Scientist: The target is the Death on curing protein from Pirellulales: MSLRHRLSSLAEQDVAQIVEYLAKANLDAALAFIDQLSERFRLLEAYPESGERYSDPQRGLRRTSLDNYVVIYQTLDDAILIVRVVHGARDLHELL

The starting nanobody, numbered sequentially like the target, is: EVQLVESGGGLVQAGGSLRLSCAASGSTSTNPIRRWYRQAPGKQRELVASIFDSFLIIYVDSVKGRFTISRDNAENTLYLQMNSLKPEDTAVYYCWDLDPDLGSKQYWGQGTQVTVSS

Backbone model:
């Protein structure tokens, strides 16, 4: 039984900001990012453990890379929760 | 096996409005990404609007403020409300769907003609 993805409100804001940034330079780049992100969410629904664990096992968080961005997620009983989508150069520990 | 059928096109005077619908049938369309494209005579097909889940909407600059994309997941239907229509909006309008379960296969409707007279 496959899980469905959900985005936290912070993850929704993250994605919207990335798309706005990309679209200012190139609409096609923004559309490609959305397509790739959707494909990655489907992959996480099918393979929830495909992402790398953090060193803090108490939170159950995982991450996976998409270009220069990192998708941070966790598996809930009924969903894959997308917690954040951030540029890979940021200190992920400070964001969580 | 996904079938997309557009409706609501027609002939309208400049300044008028039309509402396009795209009914999806076959496999359930819960796909997070749905779009409208258009193709004017002698031109390449172009994006009009894209909706991702329920939170992210993109419009091409030429339609911002005039067109509104929306979706009704219970009815498996995509909409495009077109207001303040201009002759430059004359095109065949296509709905578009991406099915990630079938290897990210793209589906296109047959198109509906919108003609805006001056």
């Amino acid at each position: 039984m496959s899980l469905r993805h959900r985005l936290s409100s912070l993850a929704e804001q993250d994605v919207a900001q990335i798309v706005e940034y990309l679209a200012k330079a190139n609409l096609d780049a923004a559309l490609a990012f959305i397509d790739q992100l959707s494909e990655r969410f489907r992959l996480l629904e099918a393979y929830p453990e495909s992402g790398e664990r953090y060193s803090d096992p108490q939170r159950g968080l995982r991450r996976t890379s998409l270009d220069n961005y990192v998708v941070i997620y966790q598996t809930l009983d009924d969903a894959i929760l997308i917690v954040r989508v951030v540029h890979g150069a940021r200190d992920l520990h400070e964001l969580l | 096996e996904v079938q997309l059928v557009e409706s609501g096109g027609g002939l309208v005077q400049a300044g008028g409005s039309l509402r396009l619908s795209c009914a999806a049938s076959g496999s359930t369309s819960t796909n997070p990404i749905r779009r409208w494209y258009r193709q004017a005579p002698g031109k390449q097909r172009e994006l009009v609007a894209s909706i991702f889940d329920s939170f992210l909407i993109i419009y091409v600059d030429s339609v911002k403020g005039r067109f509104t994309i929306s979706r009704d997941n219970a009815e498996n239907t995509l909409y495009l409300q077109m207001n303040s229509l201009k002759p430059e909006d004359t095109a065949v309008y296509y709905c578009w769907d991406l099915d990630p379960d079938l290897g990210s296969k793209q589906y296109w409707g047959q198109g509906t003609q919108v003609t805006v007279s001056s």

Colleague: All the structures and outcomes here are model predictions, untested by experiment.

Scientist: The first candidate is D53E, in CDR2. The binder's Asp53 hydrogen-bonds to target His5. What happens?

Colleague: Predicted affinity increases, and this becomes the template, the design we build on and compare against. Glu53 keeps the same bond. Its longer side chain may reach His5 more comfortably, though the contacts show no difference.

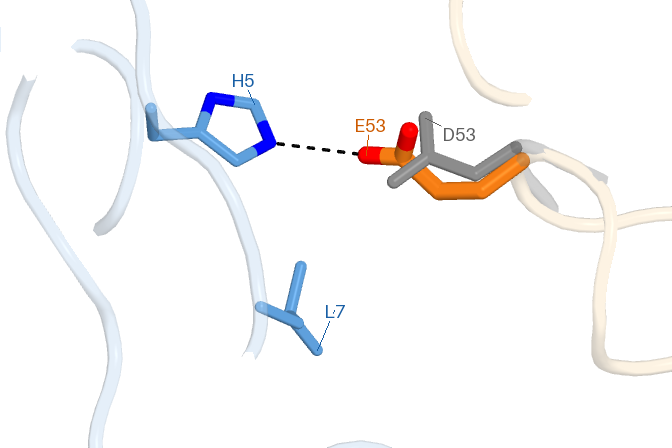
D53E near target His5 and Leu7, with the old side chain gray, the new one orange and target residues blue. Only one of the repeated predictions is pictured each time, with dashes for its possible hydrogen bonds; the discussion ignores those that don't recur across predictions.

Scientist: How about F52L with F55H? In CDR2, Phe52 rests against target Ile34, and Phe55 against Leu7, Glu12 and Val15.

Colleague: The modelled interface deteriorates sharply. Leu52 touches target Ile34 and Ser38, but His55 only grazes Glu12, and the binder's Leu56 shifts from Ala16 and Val19 to Val15. Losing both phenyl rings probably loosens the hydrophobic packing, though I can't separate their effects.

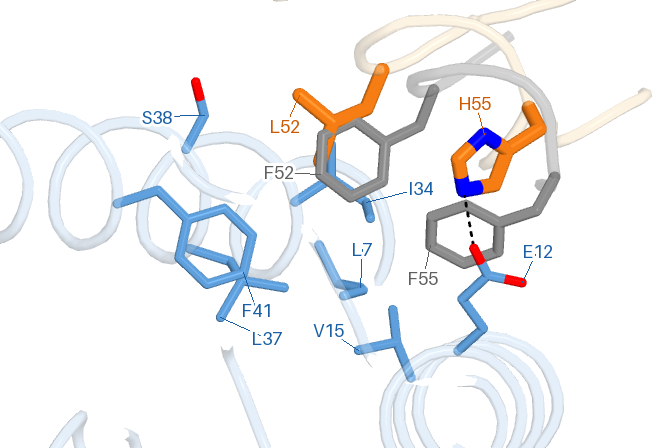
F52L and F55H with target Leu7, Glu12, Val15, Ile34, Leu37, Ser38 and Phe41.

Scientist: In CDR3, Ser104 hydrogen-bonds to target Glu39. What does S104N do?

Colleague: Predicted binding is essentially unchanged, so the template stays. Asn104 keeps the bond and also leans against Glu39, apparently to little benefit.

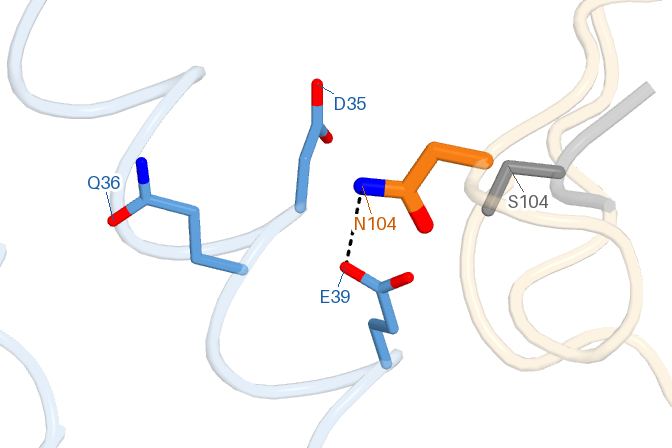
S104N beside target Asp35, Gln36 and Glu39.

Scientist: And I33V with F55D? Ile33, in CDR1, contacts target Ile34, Asp35 and Ser38, while Phe55 covers Leu7, Glu12 and Val15.

Colleague: It is predicted to bind about as well, and neither mutation is kept. Val33 touches only Ile34, and Asp55 has no lasting contact. Phe55 may therefore be dispensable, unless the valine masks its loss.

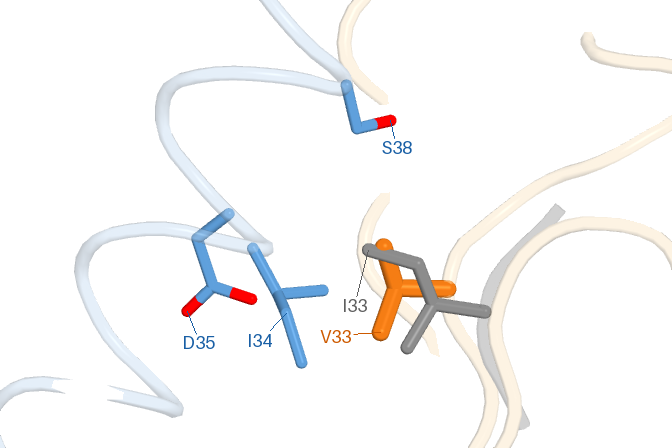
I33V with target Ile34, Asp35 and Ser38.

Scientist: What about E53T, at the residue bonded to target His5?

Colleague: That is predicted to destabilize the complex. Thr53 makes no steady contact, and the binder's Ile33 loses target Asp35. Threonine is short and uncharged, so it probably cannot replace a carboxylate reaching toward the histidine. Glu53 stays.

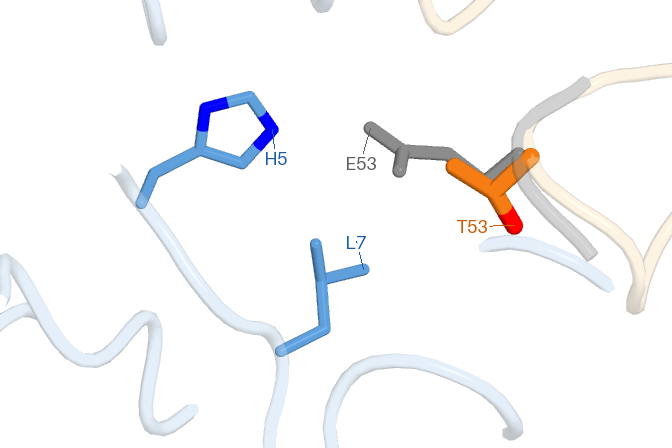
E53T near target His5 and Leu7.

Scientist: Take T30P, I33V, F55I and D101S together. Thr30 in CDR1 brushes target Arg4 and Arg42, Ile33 and Phe55 sit as before, and Asp101 in CDR3 forms a salt bridge with Arg42.

Colleague: This is a poorer predicted binder. Pro30 has no stable contact, Val33 keeps only target Ile34, and Ile55 only Glu12. Ser101 hydrogen-bonds to Arg42, while the binder's Asp99 takes up a salt bridge there. Thinner packing or a loop stiffened by proline could be responsible, but no mutation is isolated.

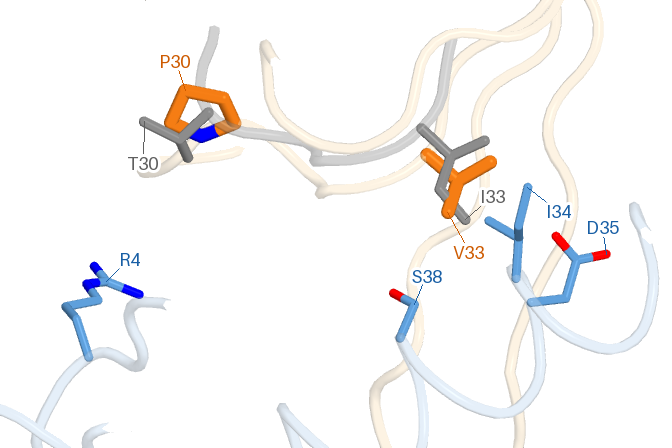
I33V and T30P with target Arg4, Ile34, Asp35 and Ser38.

Scientist: Next come R35F, F52Y, L56F and S104G. The binder's Arg35 lies against target Leu31 and pairs with Asp35. Phe52 touches target Ile34, Leu56 touches Ala16, Val19 and Ile34, and Ser104 bonds to Glu39.

Colleague: Predicted binding is far worse, and the placement is too uncertain to read contacts. Phe35 cannot make the salt bridge, and larger groups at 52 and 56 might crowd the target helices, but those are guesses.

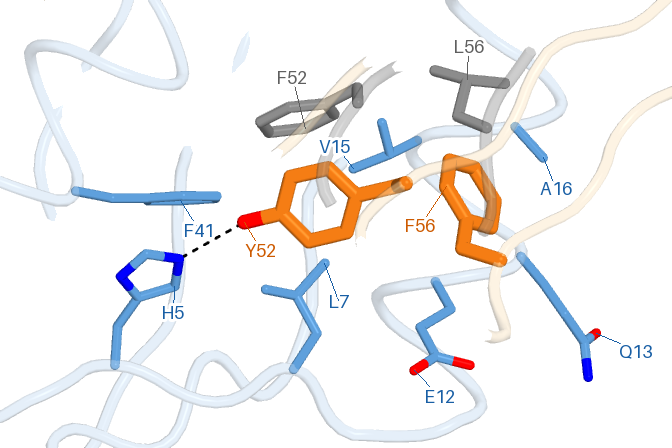
F52Y and L56F with target His5, Leu7, Glu12, Gln13, Val15, Ala16 and Phe41.

Scientist: What about P32L with I33V in CDR1? Pro32 only skims target Ser38 and Arg42, and Ile33 meets Ile34, Asp35 and Ser38.

Colleague: The modelled interface improves, and both mutations join the template. Leu32 nestles against target His5, Ser38, Phe41 and Arg42, while Val33 retains Ile34. The binder's Thr30 gains a hydrogen bond to Arg42, and Pro100 meets Glu39. Leucine plausibly fills space that proline leaves empty, though it isn't tried without the valine.

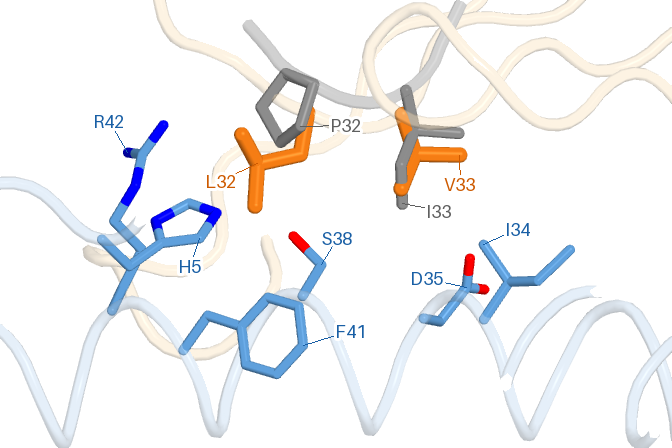
I33V and P32L with target His5, Ile34, Asp35, Ser38, Phe41 and Arg42.

Scientist: Neither Ser29 in CDR1 nor Leu102 in CDR3 has a regular target contact. How do S29I and L102T fare?

Colleague: Predicted affinity holds level, so we keep the template. Ile29 meets target Arg4, Thr102 grazes Glu39 and Arg42, and Pro100 gains a backbone hydrogen bond to Arg42. However, Thr30 loses its bond, Leu32 leaves target Phe41, and Pro100 leaves Glu39. Gains and losses may cancel.

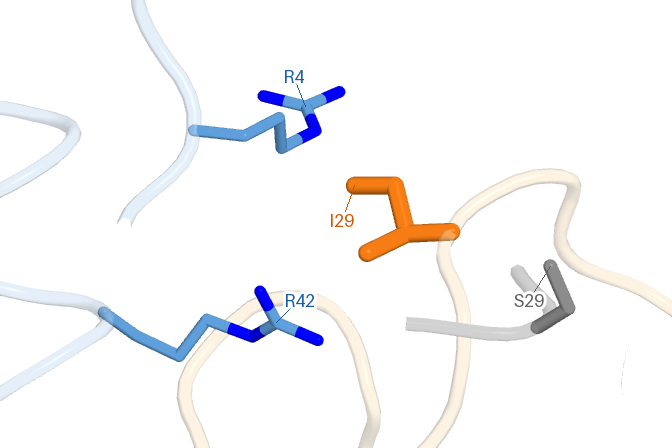
S29I near target Arg4 and Arg42, with the old binder laid onto the new pose.

Scientist: Consider L32F, V33L, S50G and P100E. Leu32 contacts target His5, Ser38, Phe41 and Arg42, and Val33 contacts Ile34. Ser50 in CDR2 brushes target Leu31, and Pro100 in CDR3 rests on Glu39 and Arg42.

Colleague: They are predicted to destabilize the complex severely. Phe32 keeps only His5, Leu33 stays on Ile34, Gly50 loses contact, and Glu100 hardly reaches Arg42. The binder's Arg35 also lets go of target Leu31. Bulkier CDR1 residues may fit badly, although the other mutations could contribute.

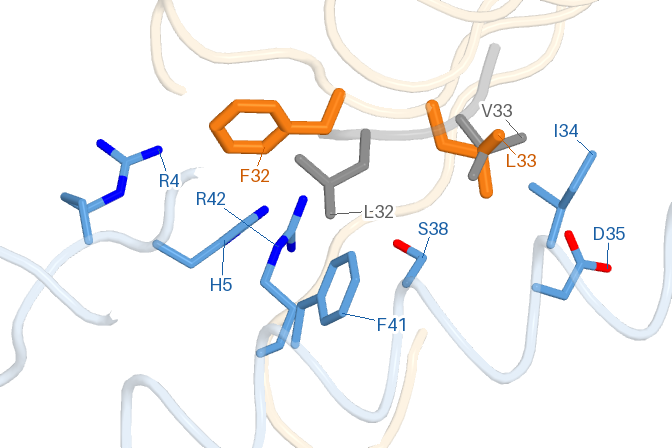
L32F and V33L with target Arg4, His5, Ile34, Asp35, Ser38, Phe41 and Arg42.

Scientist: And N31S, S50Y, L56S and L98E? The binder's Asn31 grazes target Arg42, and Ser50 grazes Leu31. Leu56 covers target Ala16, Val19 and Ile34, while Leu98 in CDR3 touches Asp35.

Colleague: That's a much poorer predicted binder. Ser31, Ser56 and Glu98 all lack steady contacts. Tyr50 presses against target Leu31 and Ile34, while the binder's Arg35 and Val33 lose those same partners. I suspect the tyrosine displaces its neighbors and Ser56 leaves a hydrophobic patch uncovered, but neither is tested alone.

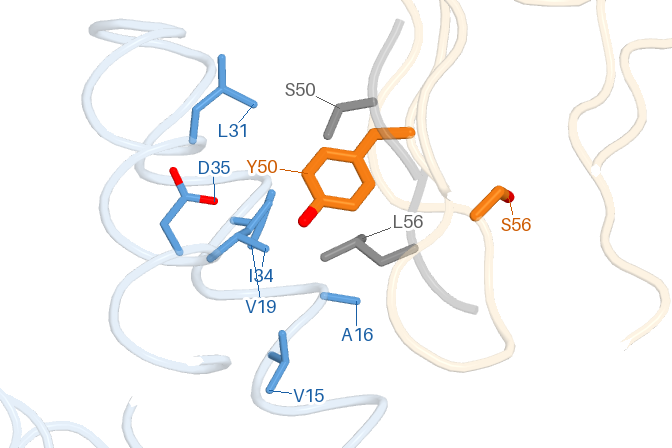
L56S and S50Y with target Val15, Ala16, Val19, Leu31, Ile34 and Asp35.

Scientist: Now S29I, N31A, D101N and S104G. Ser29 has no regular partner, Asn31 skims target Arg42, Asp101 forms a salt bridge with it, and Ser104 touches and hydrogen-bonds to Glu39.

Colleague: This candidate is predicted to bind better and becomes the template. Yet Ala31 and Asn101 make no lasting contact, Ile29 just brushes target Arg4 and Arg42, and Gly104 brushes Glu39. The binder's Leu102 now settles on target Arg42 and Leu43, and Pro100 trades its packing for a backbone hydrogen bond to Arg42. A repositioned CDR3 may outweigh the lost polar contacts, but no single mutation can take the credit.

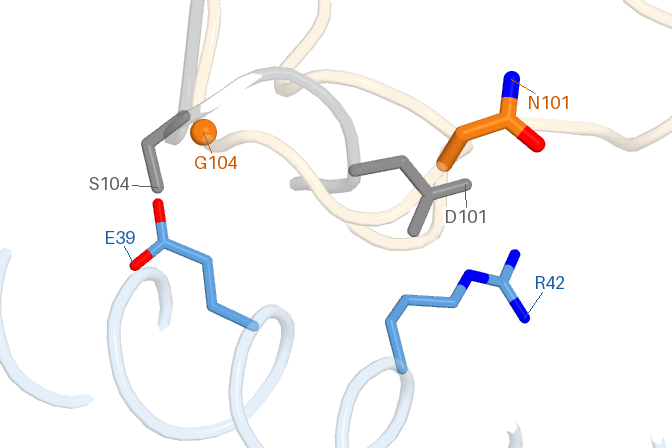
S104G and D101N with target Glu39 and Arg42.

Scientist: What of S50R with L102W? Ser50 lightly touches target Leu31, and Leu102 lies against Arg42 and Leu43.

Colleague: Predicted affinity decreases steeply, and no reliable binding arrangement emerges. A long, charged arginine may be hard to accommodate by target Leu31, or tryptophan may be too large for its site. The contacts can't settle it.

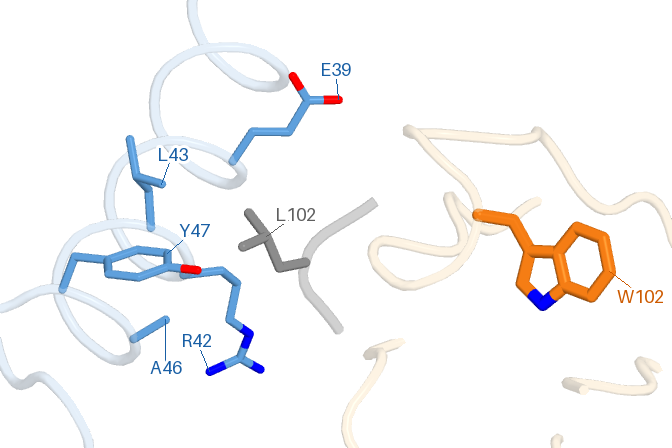
L102W with target Glu39, Arg42, Leu43, Ala46 and Tyr47, the variant laid onto the earlier design's pose.

Scientist: Leu98 rests against target Asp35. What happens with L98G?

Colleague: The modelled interface is about as good, and the template stands. Gly98 loses the contact, which suggests that a hydrophobic side chain against this charged residue contributes little.

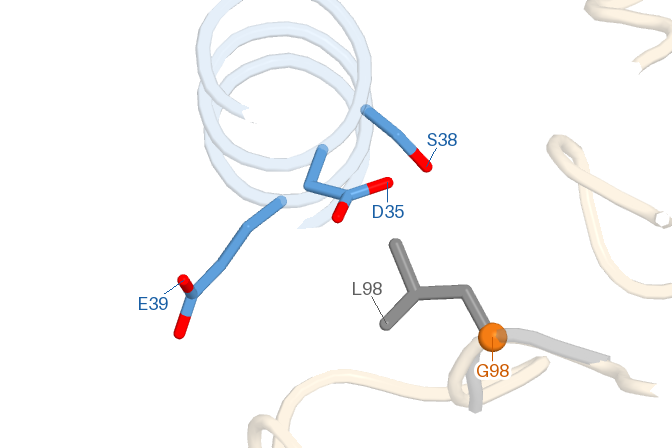
L98G near target Asp35, Ser38 and Glu39.

Scientist: How about T30I, S50K, I58V and L102Q? Thr30 has a backbone hydrogen bond with target Arg42, and Ser50 grazes Leu31. Ile58 in CDR2 contacts target Val19, and Leu102 contacts Arg42 and Leu43.

Colleague: It is predicted to bind much worse, without a trustworthy placement. Every candidate so far that replaces Ser50, whether with glycine, tyrosine, arginine or lysine, does badly. That casts suspicion on the position, though each carries other mutations.

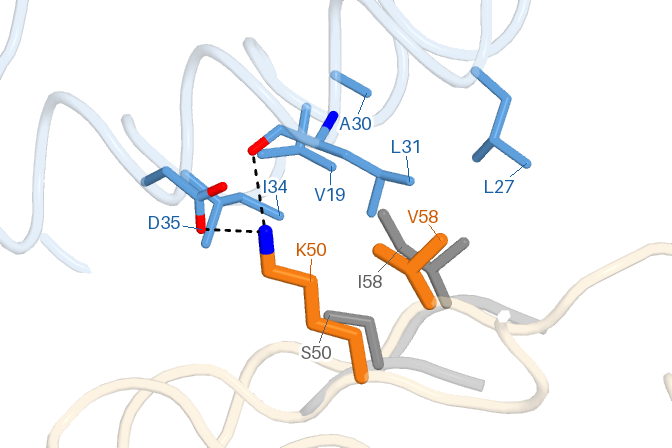
I58V and S50K with target Val19, Leu27, Ala30, Leu31, Ile34 and Asp35.

Scientist: And L102M alone, replacing the leucine on target Arg42 and Leu43?

Colleague: Predicted affinity is about the same, so Leu102 stays. Met102 keeps target Leu43 and exchanges Arg42 for Ala46 and Tyr47. Either flexible, nonpolar side chain seems to suit this patch.

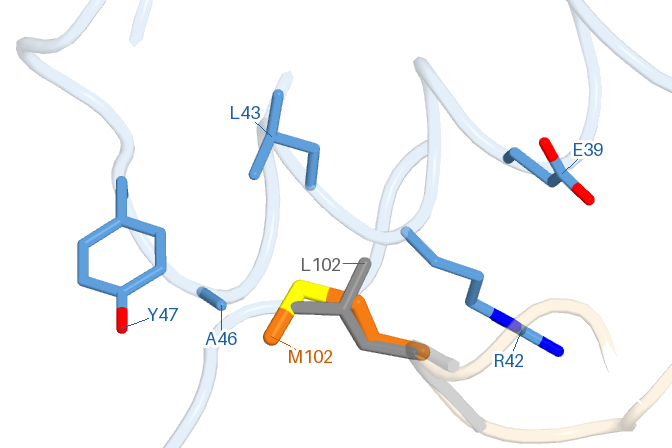
L102M with target Glu39, Arg42, Leu43, Ala46 and Tyr47.

Scientist: What do I29D and T30W do? Ile29 skims target Arg4 and Arg42, and Thr30 has its backbone bond with Arg42.

Colleague: They leave the predicted stability of the complex much as it is, and aren't adopted. Asp29 gains a salt bridge with Arg4, perhaps too exposed to solvent to help. Trp30 preserves the backbone bond, which needs no particular side-chain group.

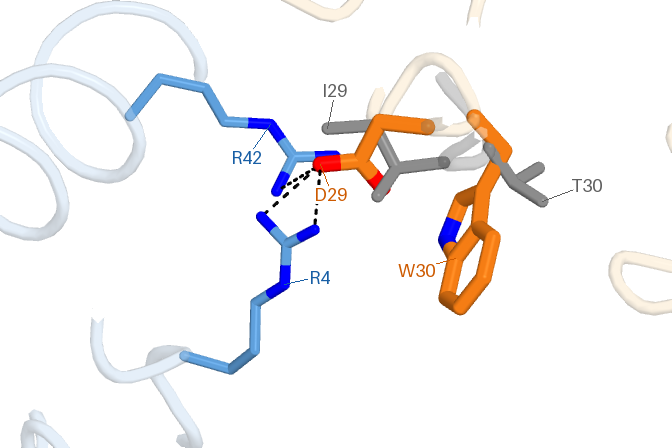
I29D and T30W with target Arg4 and Arg42.

Scientist: Then T30N with F52P? Thr30 bonds to target Arg42, and in this template Phe52 sits among Val15, Ile34, Leu37, Ser38 and Phe41.

Colleague: The modelled interface deteriorates markedly. Asn30 keeps the backbone bond, but Pro52 retains only Ile34. The binder's Leu32 loses target His5 and Phe41, and Glu53 swaps His5 for a salt bridge with Arg42. Since position 30 tolerates even tryptophan, the likelier cause is proline emptying the Phe52 pocket and distorting CDR2.

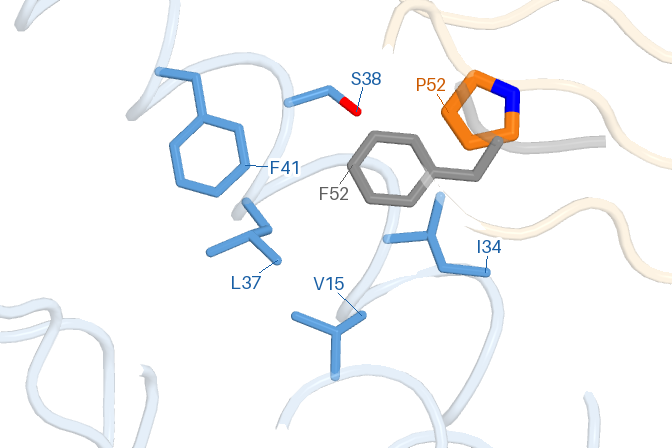
F52P with target Val15, Ile34, Leu37, Ser38 and Phe41.

Scientist: So which design comes out best?

Colleague: The template carrying S29I, N31A, P32L, I33V, D53E, D101N and S104G. It is a far better predicted binder than the start, with a confidently modelled interface: EVQLVESGGGLVQAGGSLRLSCAASGSTITALVRRWYRQAPGKQRELVASIFESFLIIYVDSVKGRFTISRDNAENTLYLQMNSLKPEDTAVYYCWDLDPNLGGKQYWGQGTQVTVSS

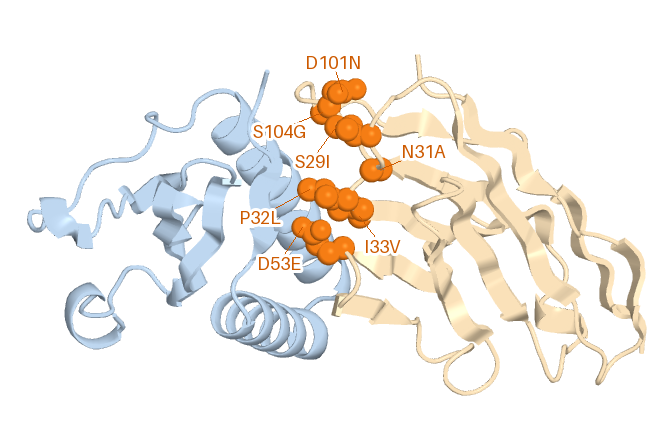
The final complex, with the target pale blue, the binder pale orange and side chains that differ from the start as orange spheres.

Scientist: What does this target want from a binder?

Colleague: The predictions favor well-fitted hydrophobic side chains against its helices. Phe52 fills the pocket around target Val15, Ile34, Leu37 and Phe41, with Leu32 reaching Phe41 and His5, and Val33 on Ile34. Leu56 and Ile58 cover target Val19, framework Leu47 meets Leu27 and Leu31, and leucine or methionine at 102 suits Leu43.

Among polar contacts, they favor glutamate at 53 for target His5. The best design also retains Arg35 paired with target Asp35, and backbone bonds from positions 30 and 100 to Arg42. Binder positions 29, 30, 98 and 104 look more forgiving, as perhaps does 55, and the Asp101 salt bridge appears expendable.

The predictions argue against threonine at 53. Less certainly, because the mutations come in combination, they argue against replacing Phe52, Leu56, Arg35 or Ser50, or enlarging Leu32 to phenylalanine.